# Side-chain requirements of a minibinder against a Pseudomonas S6 family protein

The target was an S6 family IgA-specific metalloendopeptidase/adhesin from an unclassified Pseudomonas, possibly a single domain of it.

Target sequence: MLTRRTLTFPGDRHTVTGSLLPRELFDDCRLAEQLVQQAQAQARQILDQARSEALLLGRQAEEQARAEVLEQSLALLEDLRDQHQRREAAMLEVARELVSAAVQQVLNEQPPLQRIEAVLGHLLSAQPDEPLARLHCHPERLEELATCLQHGGREGWSLQGDPRLAADALSLRTERGEFNLDWHSLVQHVLP

Starting 64-residue minibinder: SEVMKQIAKYFIQAALVFYAFGKISEEELKEYMEEAAEILGISPDEVYDELKKFADEKGIELNI

In silico complex, binder last:
Amino acid sequence: MLTRRTLTFPGDRHTVTGSLLPRELFDDCRLAEQLVQQAQAQARQILDQARSEALLLGRQAEEQARAEVLEQSLALLEDLRDQHQRREAAMLEVARELVSAAVQQVLNEQPPLQRIEAVLGHLLSAQPDEPLARLHCHPERLEELATCLQHGGREGWSLQGDPRLAADALSLRTERGEFNLDWHSLVQHVLP
Amino acid sequence: SEVMKQIAKYFIQAALVFYAFGKISEEELKEYMEEAAEILGISPDEVYDELKKFADEKGIELNI
Repeated sequence: MLTRRTLTFPGDRHTVTGSLLPRELFDDCRLAEQLVQQAQAQARQILDQARSEALLLGRQAEEQARAEVLEQSLALLEDLRDQHQRREAAMLEVARELVSAAVQQVLNEQPPLQRIEAVLGHLLSAQPDEPLARLHCHPERLEELATCLQHGGREGWSLQGDPRLAADALSLRTERGEFNLDWHSLVQHVLP
Repeated sequence: SEVMKQIAKYFIQAALVFYAFGKISEEELKEYMEEAAEILGISPDEVYDELKKFADEKGIELNI
């Protein structure tokens, strides 16, 4: 329920409507309205600028967060790739070691005669054009190696016993020098 | 896979060493070479060429 009262000025001699506004008072009211409208326009502009800035900051924050996640993800993928490559290399080295150990075990089942024959065969292959040489072996191997040398057709090679040599070792003396080989060294040399 | 191919190379090298020491026959080595060729995706002649390089490096005769 709205109640209206007519304002009465002191002296109450005015039966006045809104026509009592002097030109000067009317101009002051217009100026006040313009100031309020100007203040409201400035307030709207400030709020619009604040909203635009908040939206821009929000977009920038989202873009930066996405860039950081991408960067971290790429770094993780690179680390995983490097780790995978290291694991593959380690697995191949273990495989090589296992194959080499198996070869070693099988070859070391060779009887002593077959070992010295293999050592001799390798020395012969390494010296295809040597016409004169002295071959030294353990005295227990003389008869066996003499037979092998006859089959090898090395007429200029002599065979002598040397009790200082191991039973699986040979020493070859030529004009170019001395070449020594034993079973262990031969096996190590041919491993994968 | 590349790992499997490299492992097959180790095995065929071991087979060559076994052949050189009289542990397997020439026929067995040829069978292993065919198996390695299948795994490596190459011809048996290409397997022979790779084995010949290894044999020459190690001073092993390969005449098959």

The site was largely helical and nonpolar. The binder's first helix lay along target residues from Glu88 to Gln110 and also reached Ala118, Trp183, Leu186, Val190 and Pro192. Its third helix and the following loop met the target's C-terminal stretch, His189 to Pro192.

All structures and binding effects were model predictions, and experiments might show otherwise. Each variant was made from, and compared with, the best design so far, termed the reference. Replaced residues always belonged to the binder.

## 1. Leucine in place of Ile60

Ile60, in the loop after the third helix, rested against target Val190. With leucine there, the variant came out ahead in the prediction and became the reference. Leu60 had the same partner, so the contacts did not explain the gain, although moving the side-chain branch away from the backbone may have eased the fit.

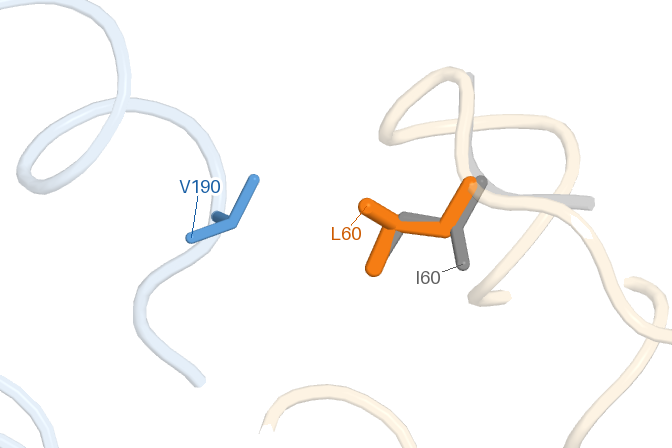
Leucine (orange) in place of Ile60 (gray), with target Val190 (blue). These views use one predicted model apiece and draw its polar contacts as dashes; the text counts only contacts that most of the models share.

## 2. Tryptophan in place of Phe21

Phe21, on the first helix, sat among target Leu107, Ala118, Trp183, Leu186 and Val190, and formed a backbone hydrogen bond with Gln110. Tryptophan came out far behind in the prediction and was dropped. The variant could not be placed reliably on the target, perhaps because the indole was too large for this hydrophobic pocket.

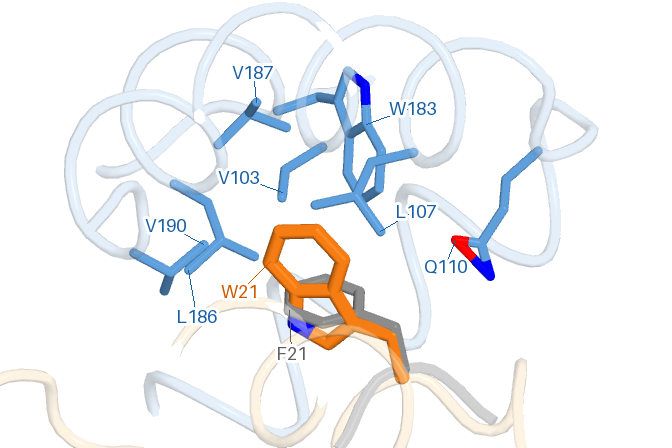
Tryptophan in place of Phe21, overlaid on the reference pose, with target Val103, Leu107, Gln110, Trp183, Leu186, Val187 and Val190.

## 3. Serine in place of Ala14

Ala14, midway along the first helix, only grazed target Val99, Val103 and Pro192. The prediction put serine about level with the reference, and alanine stayed. Serine grazed the same residues, suggesting that a small hydroxyl was tolerated but had little to offer these nonpolar neighbours.

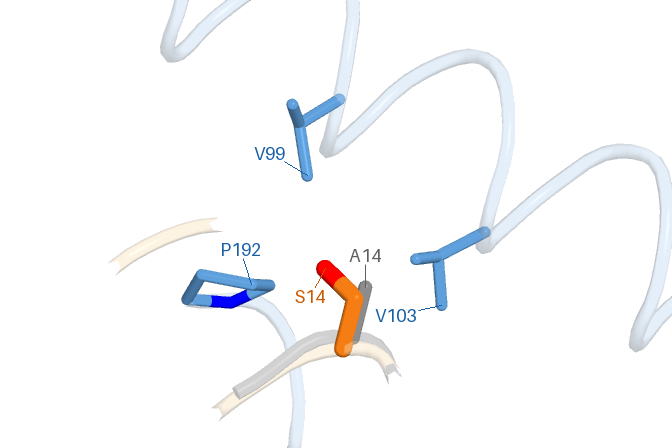
Serine in place of Ala14, with target Val99, Val103 and Pro192.

## 4. Leucine in place of Glu57

Glu57, on the third helix, made marginal contact with target His189. Leucine left the prediction essentially unchanged and was not retained. Its contact was equally marginal, so the added hydrophobic surface probably found little to cover.

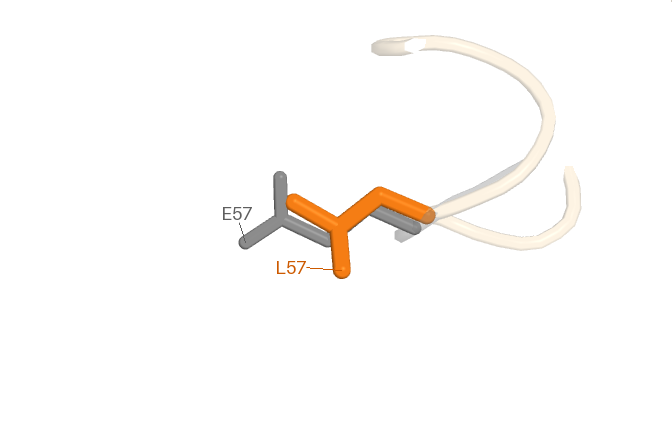
Leucine in place of Glu57, with no target residue near enough to be drawn.

## 5. Valine in place of Phe18 and asparagine in place of Phe21

On the first helix, Phe18 covered target Val103 and Val106, while Phe21 occupied the pocket beside target Trp183. Together the replacements came out far behind in the prediction, and neither was kept. No dependable binding mode emerged. Losing both rings and introducing a polar amide plausibly weakened the hydrophobic packing, but the share of each replacement could not be separated.

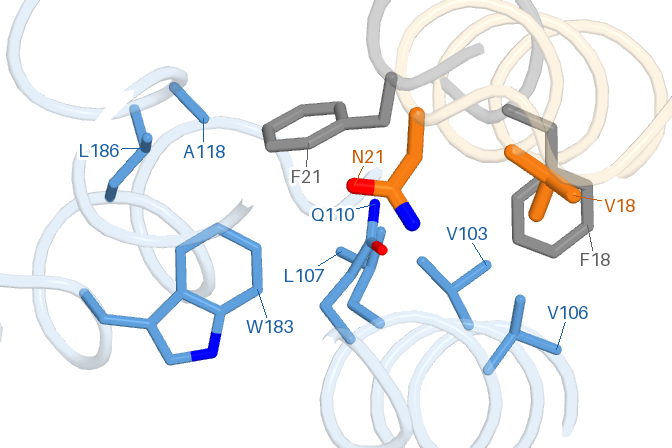
Valine in place of Phe18 and asparagine in place of Phe21, with target Val103, Val106, Leu107, Gln110, Ala118, Trp183 and Leu186.

## 6. Leucine in place of Phe18

Here Phe18, lying against target Val103 and Val106, was replaced alone. The prediction placed leucine ahead, and this variant became the reference. Leu18 kept both partners; its smaller, more flexible side chain may have fitted the valines better than a flat ring.

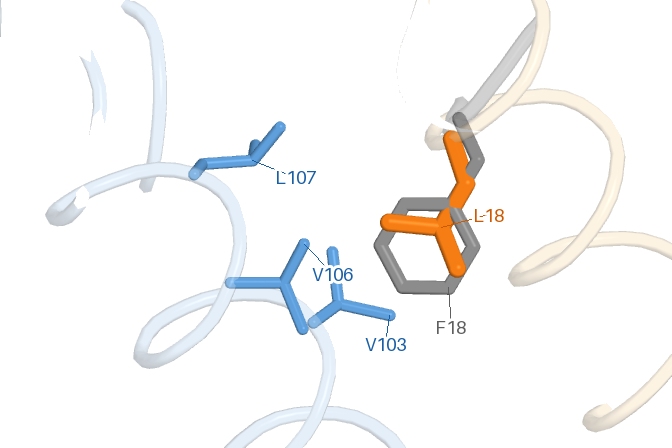
Leucine in place of Phe18, with target Val103, Val106 and Leu107.

## 7. Tyrosine in place of Phe11

Phe11, on the first helix, had touched target Val99 in the starting design but had no consistent partner in the reference. Tyrosine came out roughly even and was not adopted. It too lacked a persistent target contact, which probably explained why the extra hydroxyl mattered little.

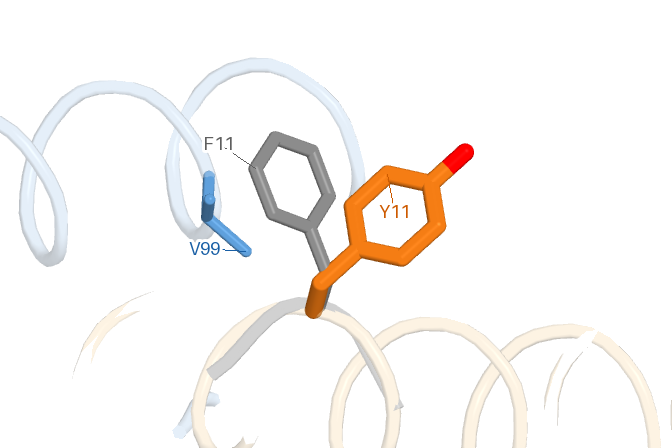
Tyrosine in place of Phe11, with target Val99.

## 8. Alanine in place of Phe21

Phe21 bridged target Leu107 and Ala118 to Trp183, Leu186 and Val190. Trimming it to alanine put the variant far behind in the prediction, and the reference stood. The binder's position became uncertain, presumably because a methyl group left the pocket largely empty.

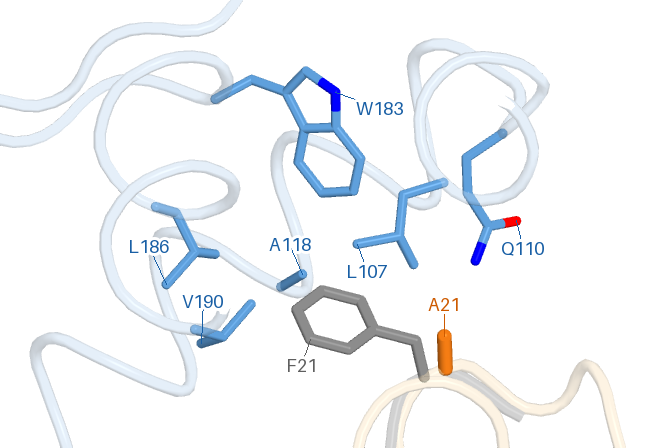
Alanine in place of Phe21, with target Leu107, Gln110, Ala118, Trp183, Leu186 and Val190.

## 9. Leucine in place of Phe21

This replacement exchanged the ring in the same pocket for a branched aliphatic chain. The variant came out far behind in the prediction and was discarded. Leu21 still touched target Leu107, Trp183 and Leu186 and kept the backbone hydrogen bond to Gln110, but no longer reached Ala118 or Val190.

Elsewhere, binder Leu18 gained contact with target Leu107, the backbone of binder Gly59 hydrogen-bonded to target His122, and binder Glu61 hydrogen-bonded to target Ser125. Binder Val17 and Lys58 lost their packing against target Val103 and His189, respectively. The new contacts apparently could not compensate, suggesting that the pocket needed the ring's size and shape as well as its hydrophobicity.

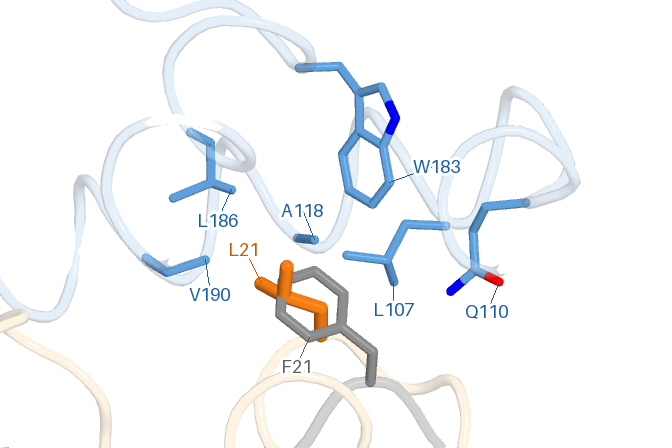
Leucine in place of Phe21, with target Leu107, Gln110, Ala118, Trp183, Leu186 and Val190.

## 10. Arginine in place of Glu57

Arginine reversed the charge where Glu57 brushed target His189. The variant finished about level in the prediction, so glutamate remained. Arg57 also only brushed the histidine. With acidic, nonpolar and basic residues faring alike, the position appeared peripheral.

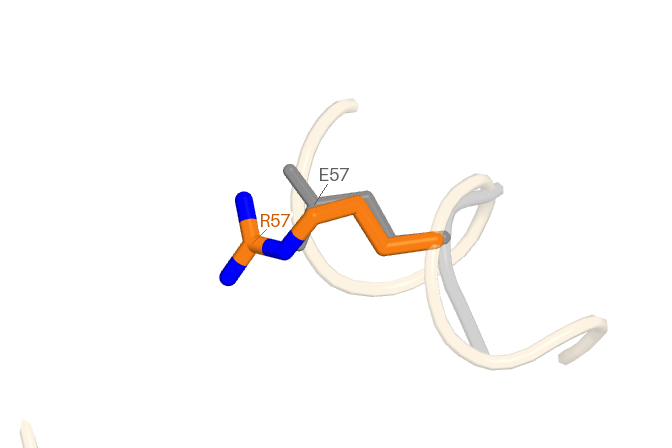
Arginine in place of Glu57, with no target residue near enough to be drawn.

## 11. Arginine in place of Phe21 and histidine in place of Phe54

Phe21 filled the hydrophobic pocket, and Phe54, on the third helix, lay against target Pro192. In the prediction this pair of replacements fell far behind, and both were dropped. No reliable complex was obtained. Burying a charge at position 21 was a likely cause, given that position's sensitivity, but the effect of His54 remained unknown.

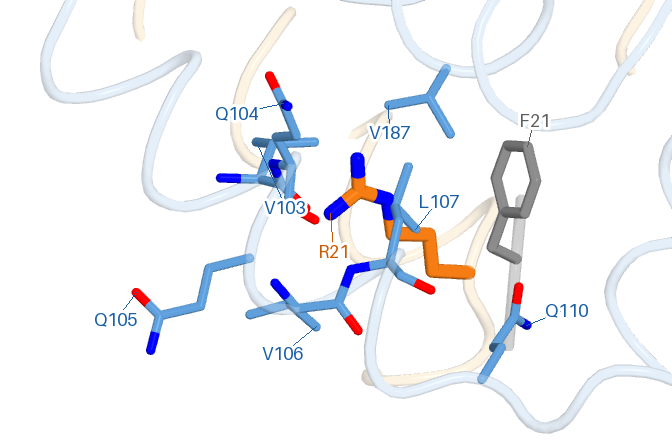
Arginine in place of Phe21, overlaid on the reference pose, with target Val103, Gln104, Gln105, Val106, Leu107, Gln110 and Val187.

## 12. Serine in place of Gly59

Gly59, in the loop after the third helix, skimmed target His122 and Ser125. Serine came out neither ahead nor behind and was not carried forward. It did settle against target His122, but this contact seemingly added little.

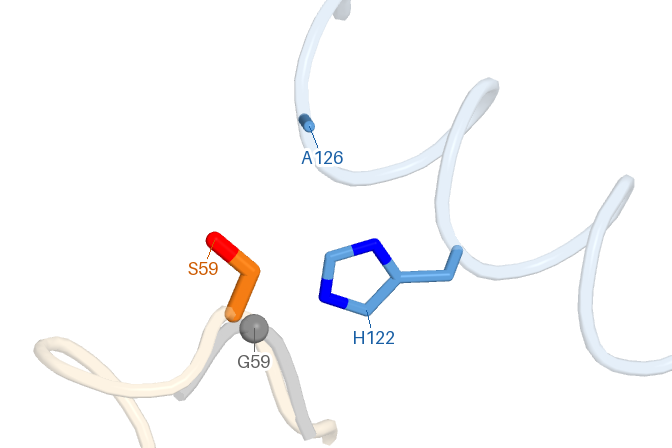
Serine in place of Gly59, with target His122 and Ala126.

## 13. Phenylalanine in place of Lys58

Lys58, ending the third helix, lay against target His189 and Val190. Its backbone hydrogen-bonded to His189, and its side chain to the backbone of target His189 and Leu191. Phenylalanine came out far behind in the prediction, so lysine stayed. The variant had no well-defined placement. A phenyl ring could not supply the amine's hydrogen bonds, and its bulk may also have crowded the site.

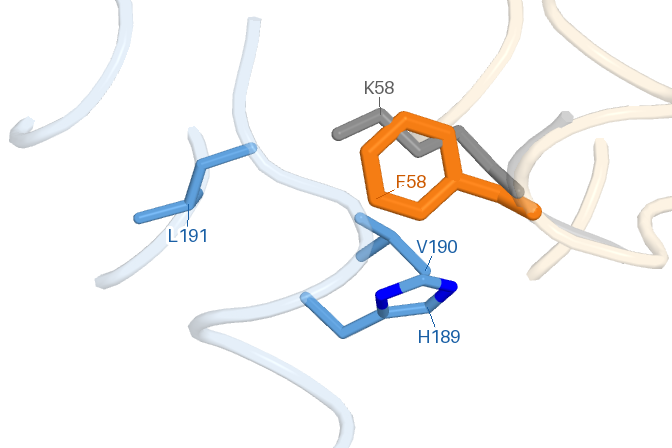
Phenylalanine in place of Lys58, overlaid on the reference pose, with target His189, Val190 and Leu191.

## 14. Proline in place of Val3 and valine in place of Lys23

Val3, near the start of the first helix, touched target Glu88; Lys23, in the following loop, touched target Val106 and Gln110. The combination came out ahead in the prediction and became the reference. Pro3 retained Glu88, whereas Val23 retained only Val106. Binder Ile7 gained contact with target Leu92, and binder Tyr10 regained its starting contact with target Val99. Proline is often tolerated in a helix's first turn, and valine may have suited its nonpolar partner, but neither could be credited alone.

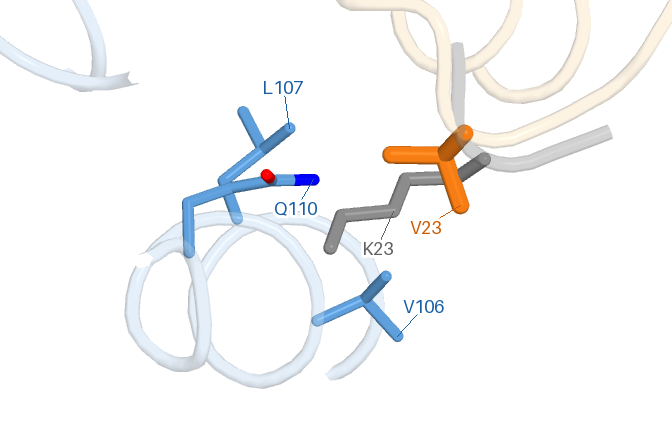
Valine in place of Lys23, with target Val106, Leu107 and Gln110.

## 15. Alanine in place of Lys58

Lys58 still lay against target His189 and Val190 and hydrogen-bonded to the backbone of His189 and Leu191. Alanine came out behind in the prediction and was not kept. It preserved its own backbone hydrogen bond to His189 and the Val190 contact, but lost the side-chain hydrogen bonds and the packing against His189. Binder Ile7 also lost contact with target Ala95. Both replacements of Lys58 thus pointed to a role for its amine, with alanine perhaps costing less because it added no bulk.

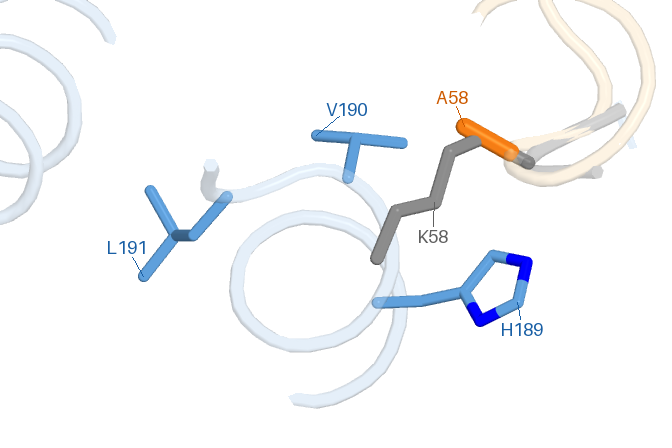
Alanine in place of Lys58, with target His189, Val190 and Leu191.

## The resulting design and the target's preferences

Variant 14 was the best overall and came out far ahead of the starting design in the prediction, with a confidently modelled interface. It carried the new residues Pro3, Leu18, Val23 and Leu60.

Final sequence: SEPMKQIAKYFIQAALVLYAFGVISEEELKEYMEEAAEILGISPDEVYDELKKFADEKGLELNI

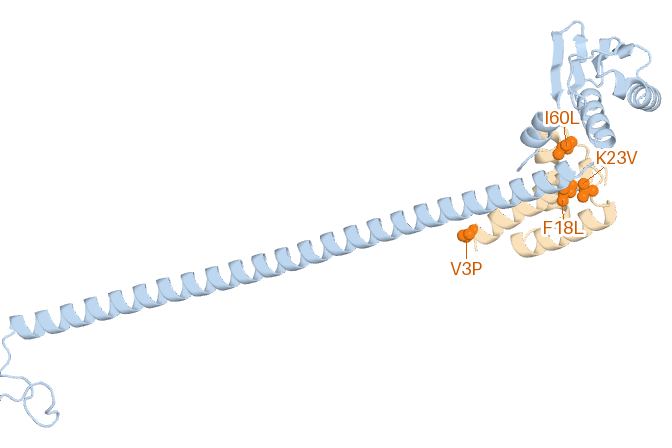
The final complex, with the target pale blue, the binder pale orange and side chains differing from the start as orange spheres.

The predictions favored a binder anchored by phenylalanine at position 21, among target Leu107, Ala118, Trp183, Leu186 and Val190, and by lysine at 58, hydrogen-bonded to the target's C-terminal backbone. Around these they favored aliphatic side chains: leucine at 60 against target Val190, and both leucine at 18 and valine at 23 against target Val106, the valine tested only alongside Pro3. Binder Gln6, Ile7, Tyr10, Gln13, Val17 and Phe54 completed the interface but were never varied individually.

The replacements tried at binder positions 11, 14, 57 and 59 made little difference. The changes to avoid, according to the predictions, were enlarging or shrinking Phe21, probably making that position polar or charged, and removing the long, hydrogen-bonding side chain of Lys58.